# Mutating a nanobody against a Calidithermus YlxR domain protein

The target is a YlxR domain-containing protein from Calidithermus.

Target sequence: MKPKHVPERMCVACRRRRPKRELLRIVLTSEGPVIDPTGKKPGRGAYVCPDEAECWAEKKLRRFAGAKAATLSQALFTLLGPAVSEKPSS

Starting nanobody, numbered sequentially rather than by an antibody scheme: EVQLQASGGGLVQAGGSLRLSCAASGRTSSTFNTAWFRQAPGKEREFVTAIHLIFGITSYTDSVKGRFTISRDNAKNTVYLEMNSLKPEDTAVYYCATSKYFGTYDLVTPDDYNYWGQGTQVTVSS

Computed backbone of the complex, before any changes:
Amino acid sequence: MKPKHVPERMCVACRRRRPKRELLRIVLTSEGPVIDPTGKKPGRGAYVCPDEAECWAEKKLRRFAGAKAATLSQALFTLLGPAVSEKPSS
Amino acid sequence: EVQLQASGGGLVQAGGSLRLSCAASGRTSSTFNTAWFRQAPGKEREFVTAIHLIFGITSYTDSVKGRFTISRDNAKNTVYLEMNSLKPEDTAVYYCATSKYFGTYDLVTPDDYNYWGQGTQVTVSS
Repeated sequence: MKPKHVPERMCVACRRRRPKRELLRIVLTSEGPVIDPTGKKPGRGAYVCPDEAECWAEKKLRRFAGAKAATLSQALFTLLGPAVSEKPSS
Repeated sequence: EVQLQASGGGLVQAGGSLRLSCAASGRTSSTFNTAWFRQAPGKEREFVTAIHLIFGITSYTDSVKGRFTISRDNAKNTVYLEMNSLKPEDTAVYYCATSKYFGTYDLVTPDDYNYWGQGTQVTVSS
């Protein structure tokens, strides 16, 4: 069995560690957090689960994004909501 | 956890066209990149094209650029491969695969993909 070196990062919302490549990178800029889909945007990065809508809630993001948490939450739901949509309780 | 069904293969004359479909079912909310690979007899499975399901960013291996187009239909959880100007060297079993990796990294090896469909045969005759 070959060892697989897979870097992990912690989701800023739920605090779970996951392979970095499974997470969505967010970069803090002077104008607030910006979603970084390529992982190449310069700056300090943070990571959020792109497949768990609970991680996009403003409340869960407030410690990371402060006053910009509502804006980040809205951006995440707009970007990811359709893709993570499971059948609701119907 | 994710099931993929590839379809649309067949026999076609050189210069012809085919459209392949890759329908996903199961827990698709955690997969973000879909690719087509192909395998000719006696050769290793090779990357053909990929699409990011959120951003729509696509990539193609050089030998198919300008002839093949990958696209998605989010409402149907289906990815398509439109193949035009087919050549005998395009003859292969075509596999779709999907990855839990979110970024738009260069995902060109089979090890980058978590879930695989059964193949669909494409045969291009002269």

All structures and binding outcomes here are computed predictions, not measurements.

## CDR1 and CDR2

The first mutant, Phe32 to Asn with Ile54 to Glu, shows a large predicted loss in affinity. In the starting design, Phe32 rests against target Pro50 and Asp51, and Ile54 against target Leu79, Leu80 and Ala83. The mutant cannot be placed reliably on the target. Polar side chains probably suit these mostly nonpolar surfaces poorly, though neither mutation can be blamed alone.

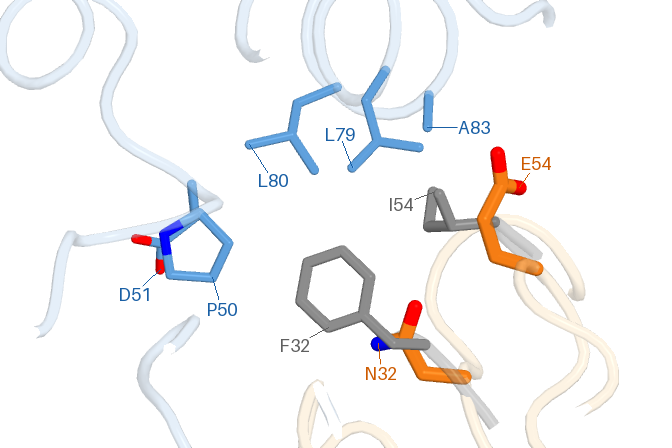
Phe32 to Asn and Ile54 to Glu, with old side chains in gray, new ones in orange, and target Pro50, Asp51, Leu79, Leu80 and Ala83 in blue. Here and below, any dashes link polar atoms that lie close in one sampled model; some don't hold up in repeat predictions, and the text doesn't count them.

## CDR3 around target Arg21 and Glu22

With Gly103 to Thr, predicted affinity improves. The glycine only grazes target Arg21 and Pro37, whereas threonine lies against that arginine and forms a backbone-to-backbone hydrogen bond with it. The binder shifts: Lys100 gains a salt bridge to target Glu22, Phe102 reaches target Glu22 and Leu23, and Ser30 lets go of target Asp51. Replacing a flexible glycine may help settle the loop. This becomes the best design so far.

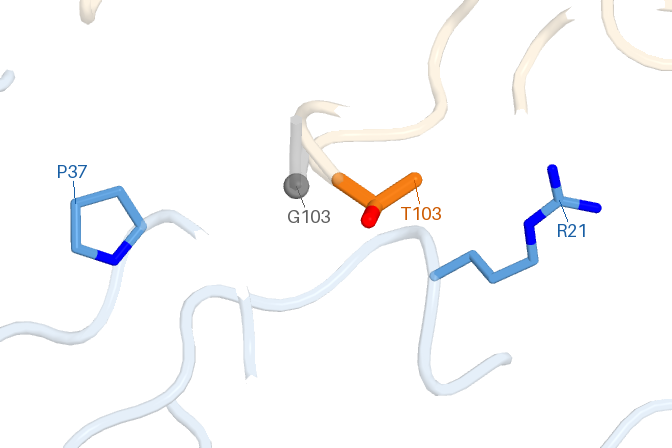
Gly103 to Thr, beside target Arg21 and Pro37.

The binder with Thr103 to Leu is a far weaker predicted hit than the best design so far. Leucine keeps both interactions with target Arg21, and Ile57 now meets target Pro37. However, Thr104 loses its hydrogen bond to that proline's backbone, and Tyr105 leaves target Thr38. The larger side chain seems to disturb its neighbours, and Thr103 stays.

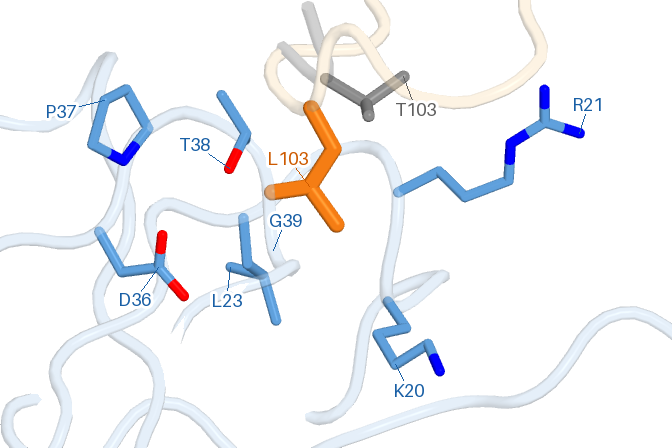
Thr103 to Leu, among target residues including Arg21, Pro37 and Thr38.

In the mutant combining Lys100 to Gly with Leu107 to Ile, the modelled interaction is greatly weakened. Beforehand, Lys100 pairs with target Glu22 and Leu107 just brushes target Arg21; afterwards, no dependable binding arrangement emerges. The lost charge pair or a floppier loop could be responsible, but the two mutations are not separated.

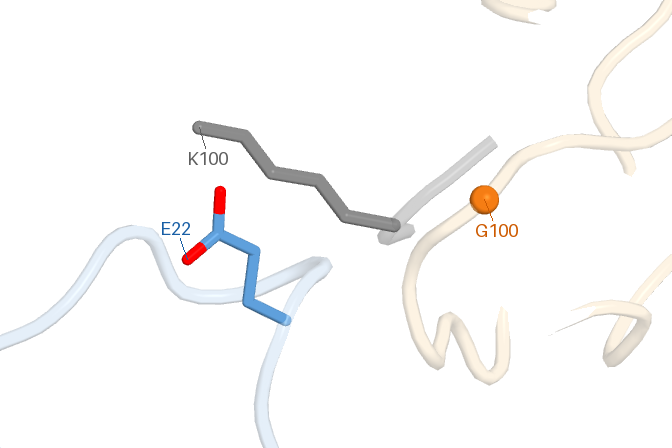
Lys100 to Gly, beside target Glu22.

## The edges of CDR1 and CDR3

The Gly26 to Lys mutant is predicted to engage the target about as strongly as the best design so far. Glycine makes only glancing contact with target Ser90, and lysine finds no lasting partner. The position appears peripheral, and the mutation is not kept.

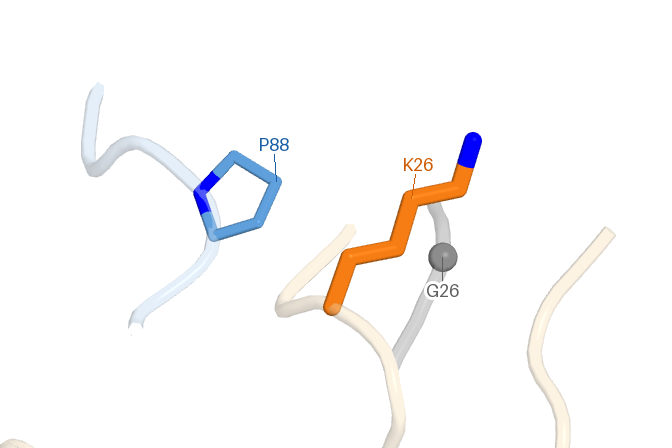
Gly26 to Lys near target Pro88, with the old binder overlaid on the new pose.

Tyr105 to Asp is expected to raise affinity. The tyrosine leans on target Thr38, while aspartate only skims target Thr38 and Lys40, so direct contacts do not explain the gain. A negative charge near that lysine may help, although no salt bridge appears. Asp105 joins Thr103 in the best design so far.

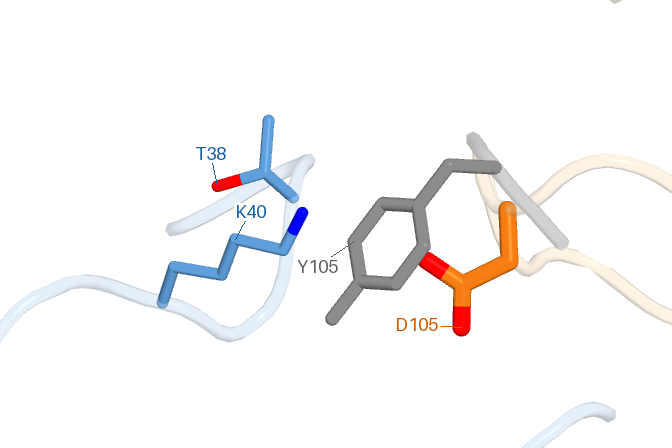
Tyr105 to Asp, beside target Thr38 and Lys40.

## Around target Leu79, Leu80 and Asp51

Ile54 to Met gives a predicted loss in affinity. Isoleucine covers target Leu79 and Leu80 on a helix; methionine instead meets target Leu80 and Val84. The binder moves, and Ser30 regains its hydrogen bond to target Asp51, without making up the difference. Both side chains at position 54 are hydrophobic, which suggests that isoleucine's compact, branched shape matters too.

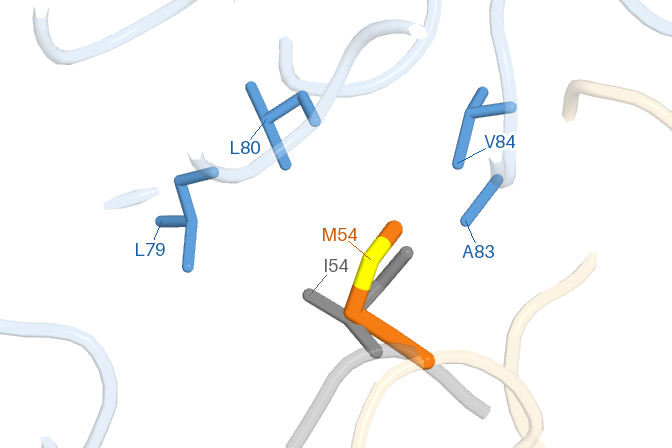
Ile54 to Met, with target Leu79, Leu80, Ala83 and Val84.

With Ser30 to Leu, computed affinity worsens. Serine lies at the fringe of target Asp51, and leucine holds no consistent contact. The binder repositions, bringing Phe32 against target Val84. These small contact changes offer no clear reason for the loss.

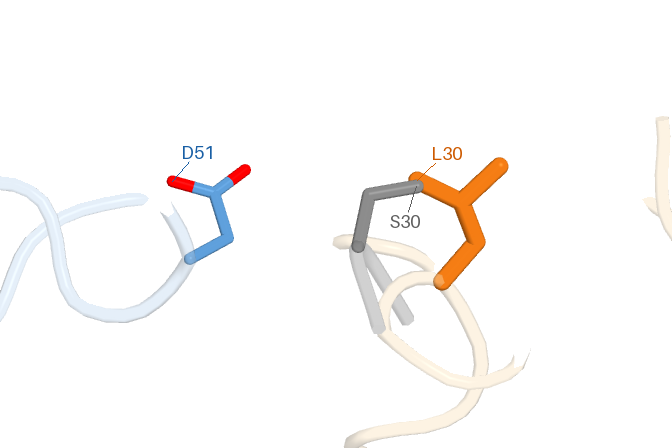
Ser30 to Leu, near target Asp51.

## Target Pro37, Thr38 and Arg21

The binder with Phe55 to Ile and Tyr101 to Leu is a stronger predicted hit than the best design so far. Position 55 keeps target Pro37 but gives up target Leu79, and position 101 keeps target Arg21 but gives up target Glu22. As the pose adjusts, Phe102 also leaves that glutamate, and Thr104 moves its hydrogen bond from the backbone of target Pro37 to that of target Thr38. The smaller side chains may let the binder seat better, though the credit belongs to the pair. Both are carried forward.

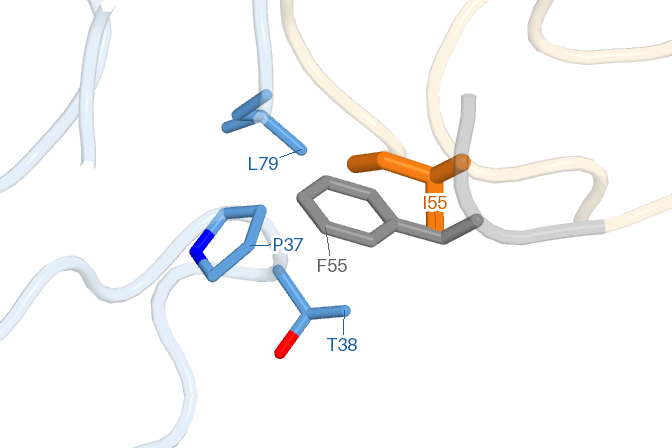
Phe55 to Ile, with target Pro37, Thr38 and Leu79.

In the Thr104 to Leu mutant, the modelled interaction is weakened. Leucine still touches target Thr38, but the hydrogen bond to its backbone is gone, and the binder shifts so that Phe102 loses target Leu23. A bulky, greasy side chain is plausibly a poor match for this stretch of polar backbone.

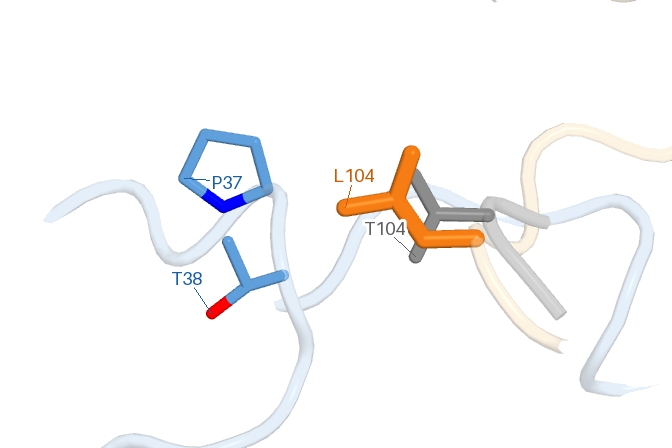
Thr104 to Leu, beside target Pro37 and Thr38.

The mutant with Ser30 to Gln and Leu101 to Glu is predicted to engage the target far less strongly than the best design so far. Locally, contacts increase: Gln30 settles against target Asp51, and Glu101 adds a salt bridge to target Arg21 while staying alongside it. But the binder moves, Asp112 loses its own bridge to that arginine, and Phe102 comes off target Leu23. Glu101 may simply displace an existing partner, although its effect cannot be separated from that of Gln30.

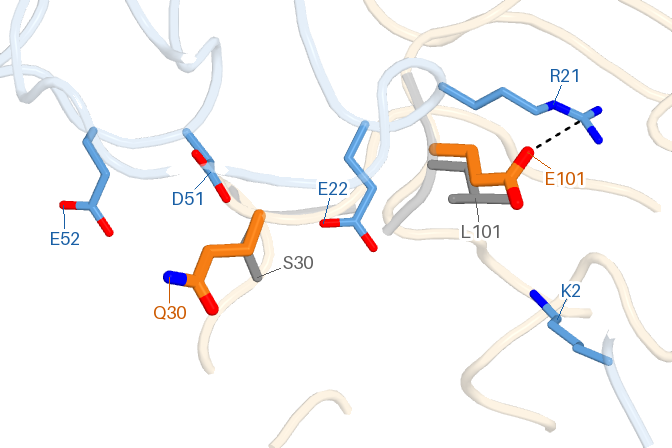
Leu101 to Glu and Ser30 to Gln, with target residues including Arg21, Glu22 and Asp51.

Asp112 to Asn is expected to leave affinity roughly intact. The salt bridge to target Arg21 becomes a hydrogen bond, and in the shifted pose binder Asp106 takes over the charge pairing, which may compensate. Phe102 loses target Leu23 and Thr104 loses its hydrogen bond to target Thr38, so neither contact looks essential by itself. Asp112 stays.

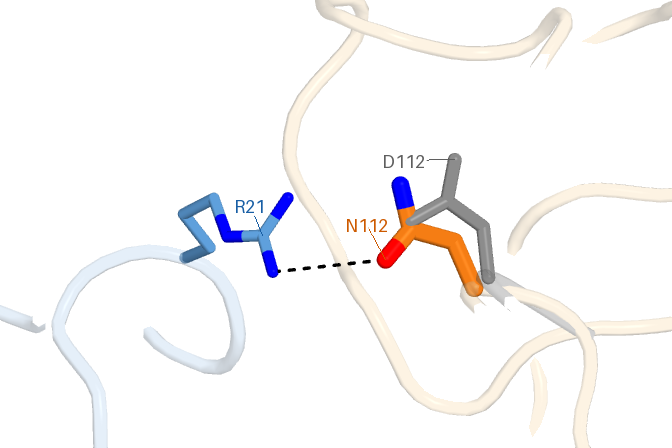
Asp112 to Asn, beside target Arg21.

## CDR1 and the middle of CDR3

Ser30 to Gln with Phe102 to Ser gives a large predicted loss in affinity. Ser30 hardly reaches target Asp51, but Phe102 nestles among target Leu23, Leu24, Pro50 and Leu80 while its backbone bonds to that of target Arg21. The mutant has no convincing bound pose. Removing the ring from this hydrophobic patch is the likelier cause, though this pair alone cannot establish it.

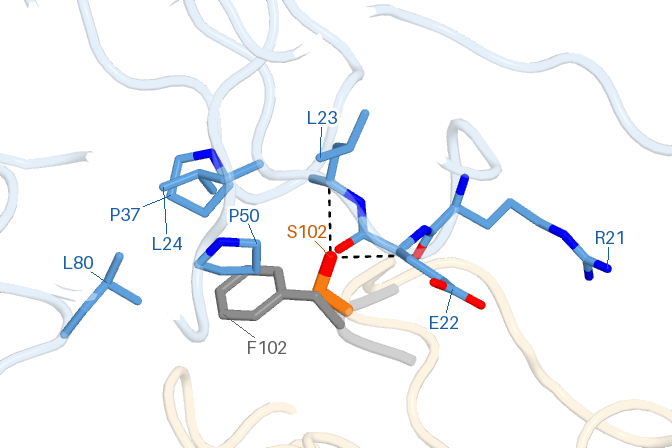
Phe102 to Ser, among target residues including Arg21, Leu23, Leu24, Pro50 and Leu80.

With Ser30 to Leu, now on the design carrying Ile55 and Leu101, predicted affinity is about maintained. This time the pose shifts with leucine lying against target Asp51, which serine only brushes. The mutation is not kept, but the contrast with its earlier loss suggests that its effect depends on the rest of the binder.

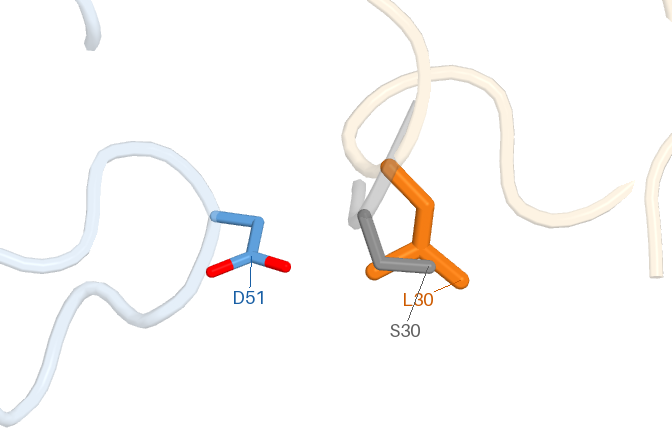
Ser30 to Leu, beside target Asp51.

The binder with Leu101 back to Tyr and Thr103 back to Gly is a comparable predicted hit to the best design so far. Tyrosine regains target Glu22, which Lys100 also touches. Glycine drops the backbone bond to target Arg21, but Asp105 forms a hydrogen bond to that arginine. These gains may offset the losses, which include Phe102's contact with target Leu23 and Thr104's bond to target Thr38. Leu101 and Thr103 stay, although neither appears indispensable.

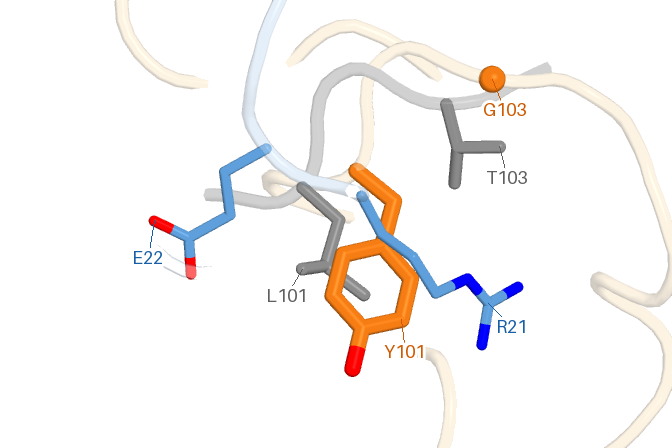
Leu101 to Tyr and Thr103 to Gly, beside target Arg21 and Glu22.

In the mutant with Phe32 to Ile and Thr104 to Gly, the modelled interaction is greatly weakened. Position 32 no longer holds target Pro50 and Asp51, and position 104 comes away from target Thr38. The binder shifts and Lys100 forms a salt bridge with target Glu22, but that apparently cannot replace two footholds lost together.

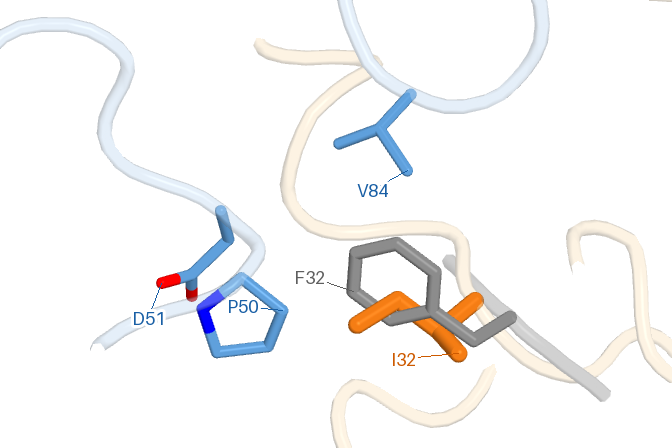
Phe32 to Ile, with target Pro50, Asp51 and Val84.

The Phe102 to Gly mutant is predicted to engage the target far less strongly than the best design so far. Without the ring that spans target Leu23, Leu24, Pro50 and Leu80, no trustworthy complex is modelled. This single mutation supports Phe102 as an anchor, though glycine's flexibility could add to the damage.

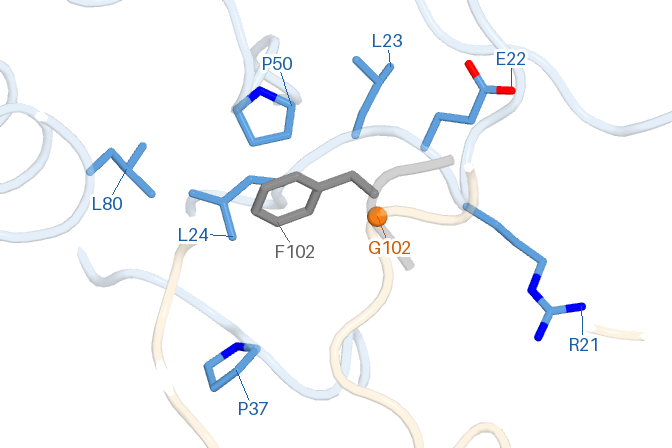
Phe102 to Gly, among target residues including Arg21, Leu23, Leu24, Pro50 and Leu80.

## CDR2 and CDR3 beside target Thr38

Ile57 to Leu with Thr104 to Asp is expected to leave affinity about the same. Either residue at 57 only skims target Thr38. Aspartate gives up threonine's hydrogen bond and sits loosely by target Pro37 and Thr38. Meanwhile, Ile55 reaches target Thr38 and Asp105 gains a backbone hydrogen bond to target Arg21, perhaps balancing the loss. Neither mutation is kept.

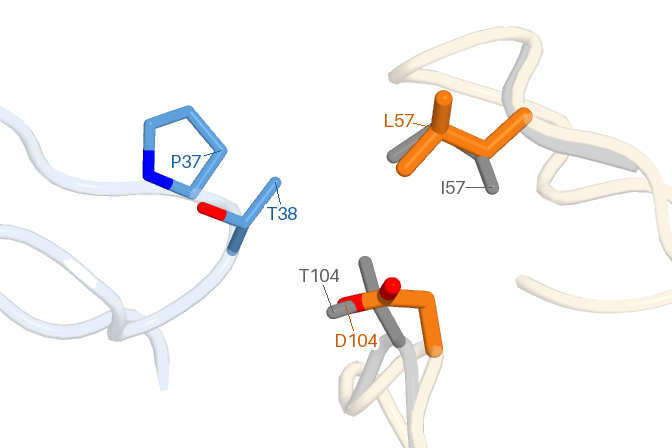
Thr104 to Asp and Ile57 to Leu, beside target Pro37 and Thr38.

## The whole interface

The best design overall carries Phe55 to Ile, Tyr101 to Leu, Gly103 to Thr and Tyr105 to Asp. It is predicted to bind far better than the starting nanobody, with a confidently modelled interface.

Final sequence: EVQLQASGGGLVQAGGSLRLSCAASGRTSSTFNTAWFRQAPGKEREFVTAIHLIIGITSYTDSVKGRFTISRDNAKNTVYLEMNSLKPEDTAVYYCATSKLFTTDDLVTPDDYNYWGQGTQVTVSS

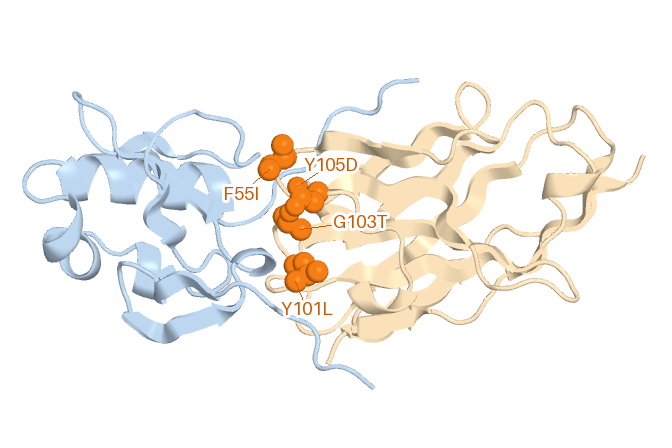
The final complex, with the target in pale blue, the binder in pale orange and side chains that differ from the start as orange spheres.

The predictions favor a binder built around hydrophobic contacts: Phe102 in the patch formed by target Leu23, Leu24, Pro50 and Leu80, and a branched Ile54 on target Leu79 and Leu80. They also favor keeping the aromatic Phe32 against target Pro50 and Asp51, although that evidence comes only from double mutants.

Around this core, they favor aliphatic Ile55 and Leu101 as a pair, facing target Pro37 and Arg21 respectively, and aspartate over tyrosine at 105. Target Arg21 is well served by Thr103 and an acidic partner such as Asp112, with some room for alternatives. Beside target Thr38, position 104 seems to prefer a small polar residue.

The changes to avoid, according to these predictions, are stripping the ring from 102, putting methionine at 54, and placing leucine at 103 or 104. Glutamate at 54 or 101 and glycine at 100 or 104 are also suspect, each appearing in a double mutant with a large predicted loss, even where a new salt bridge forms.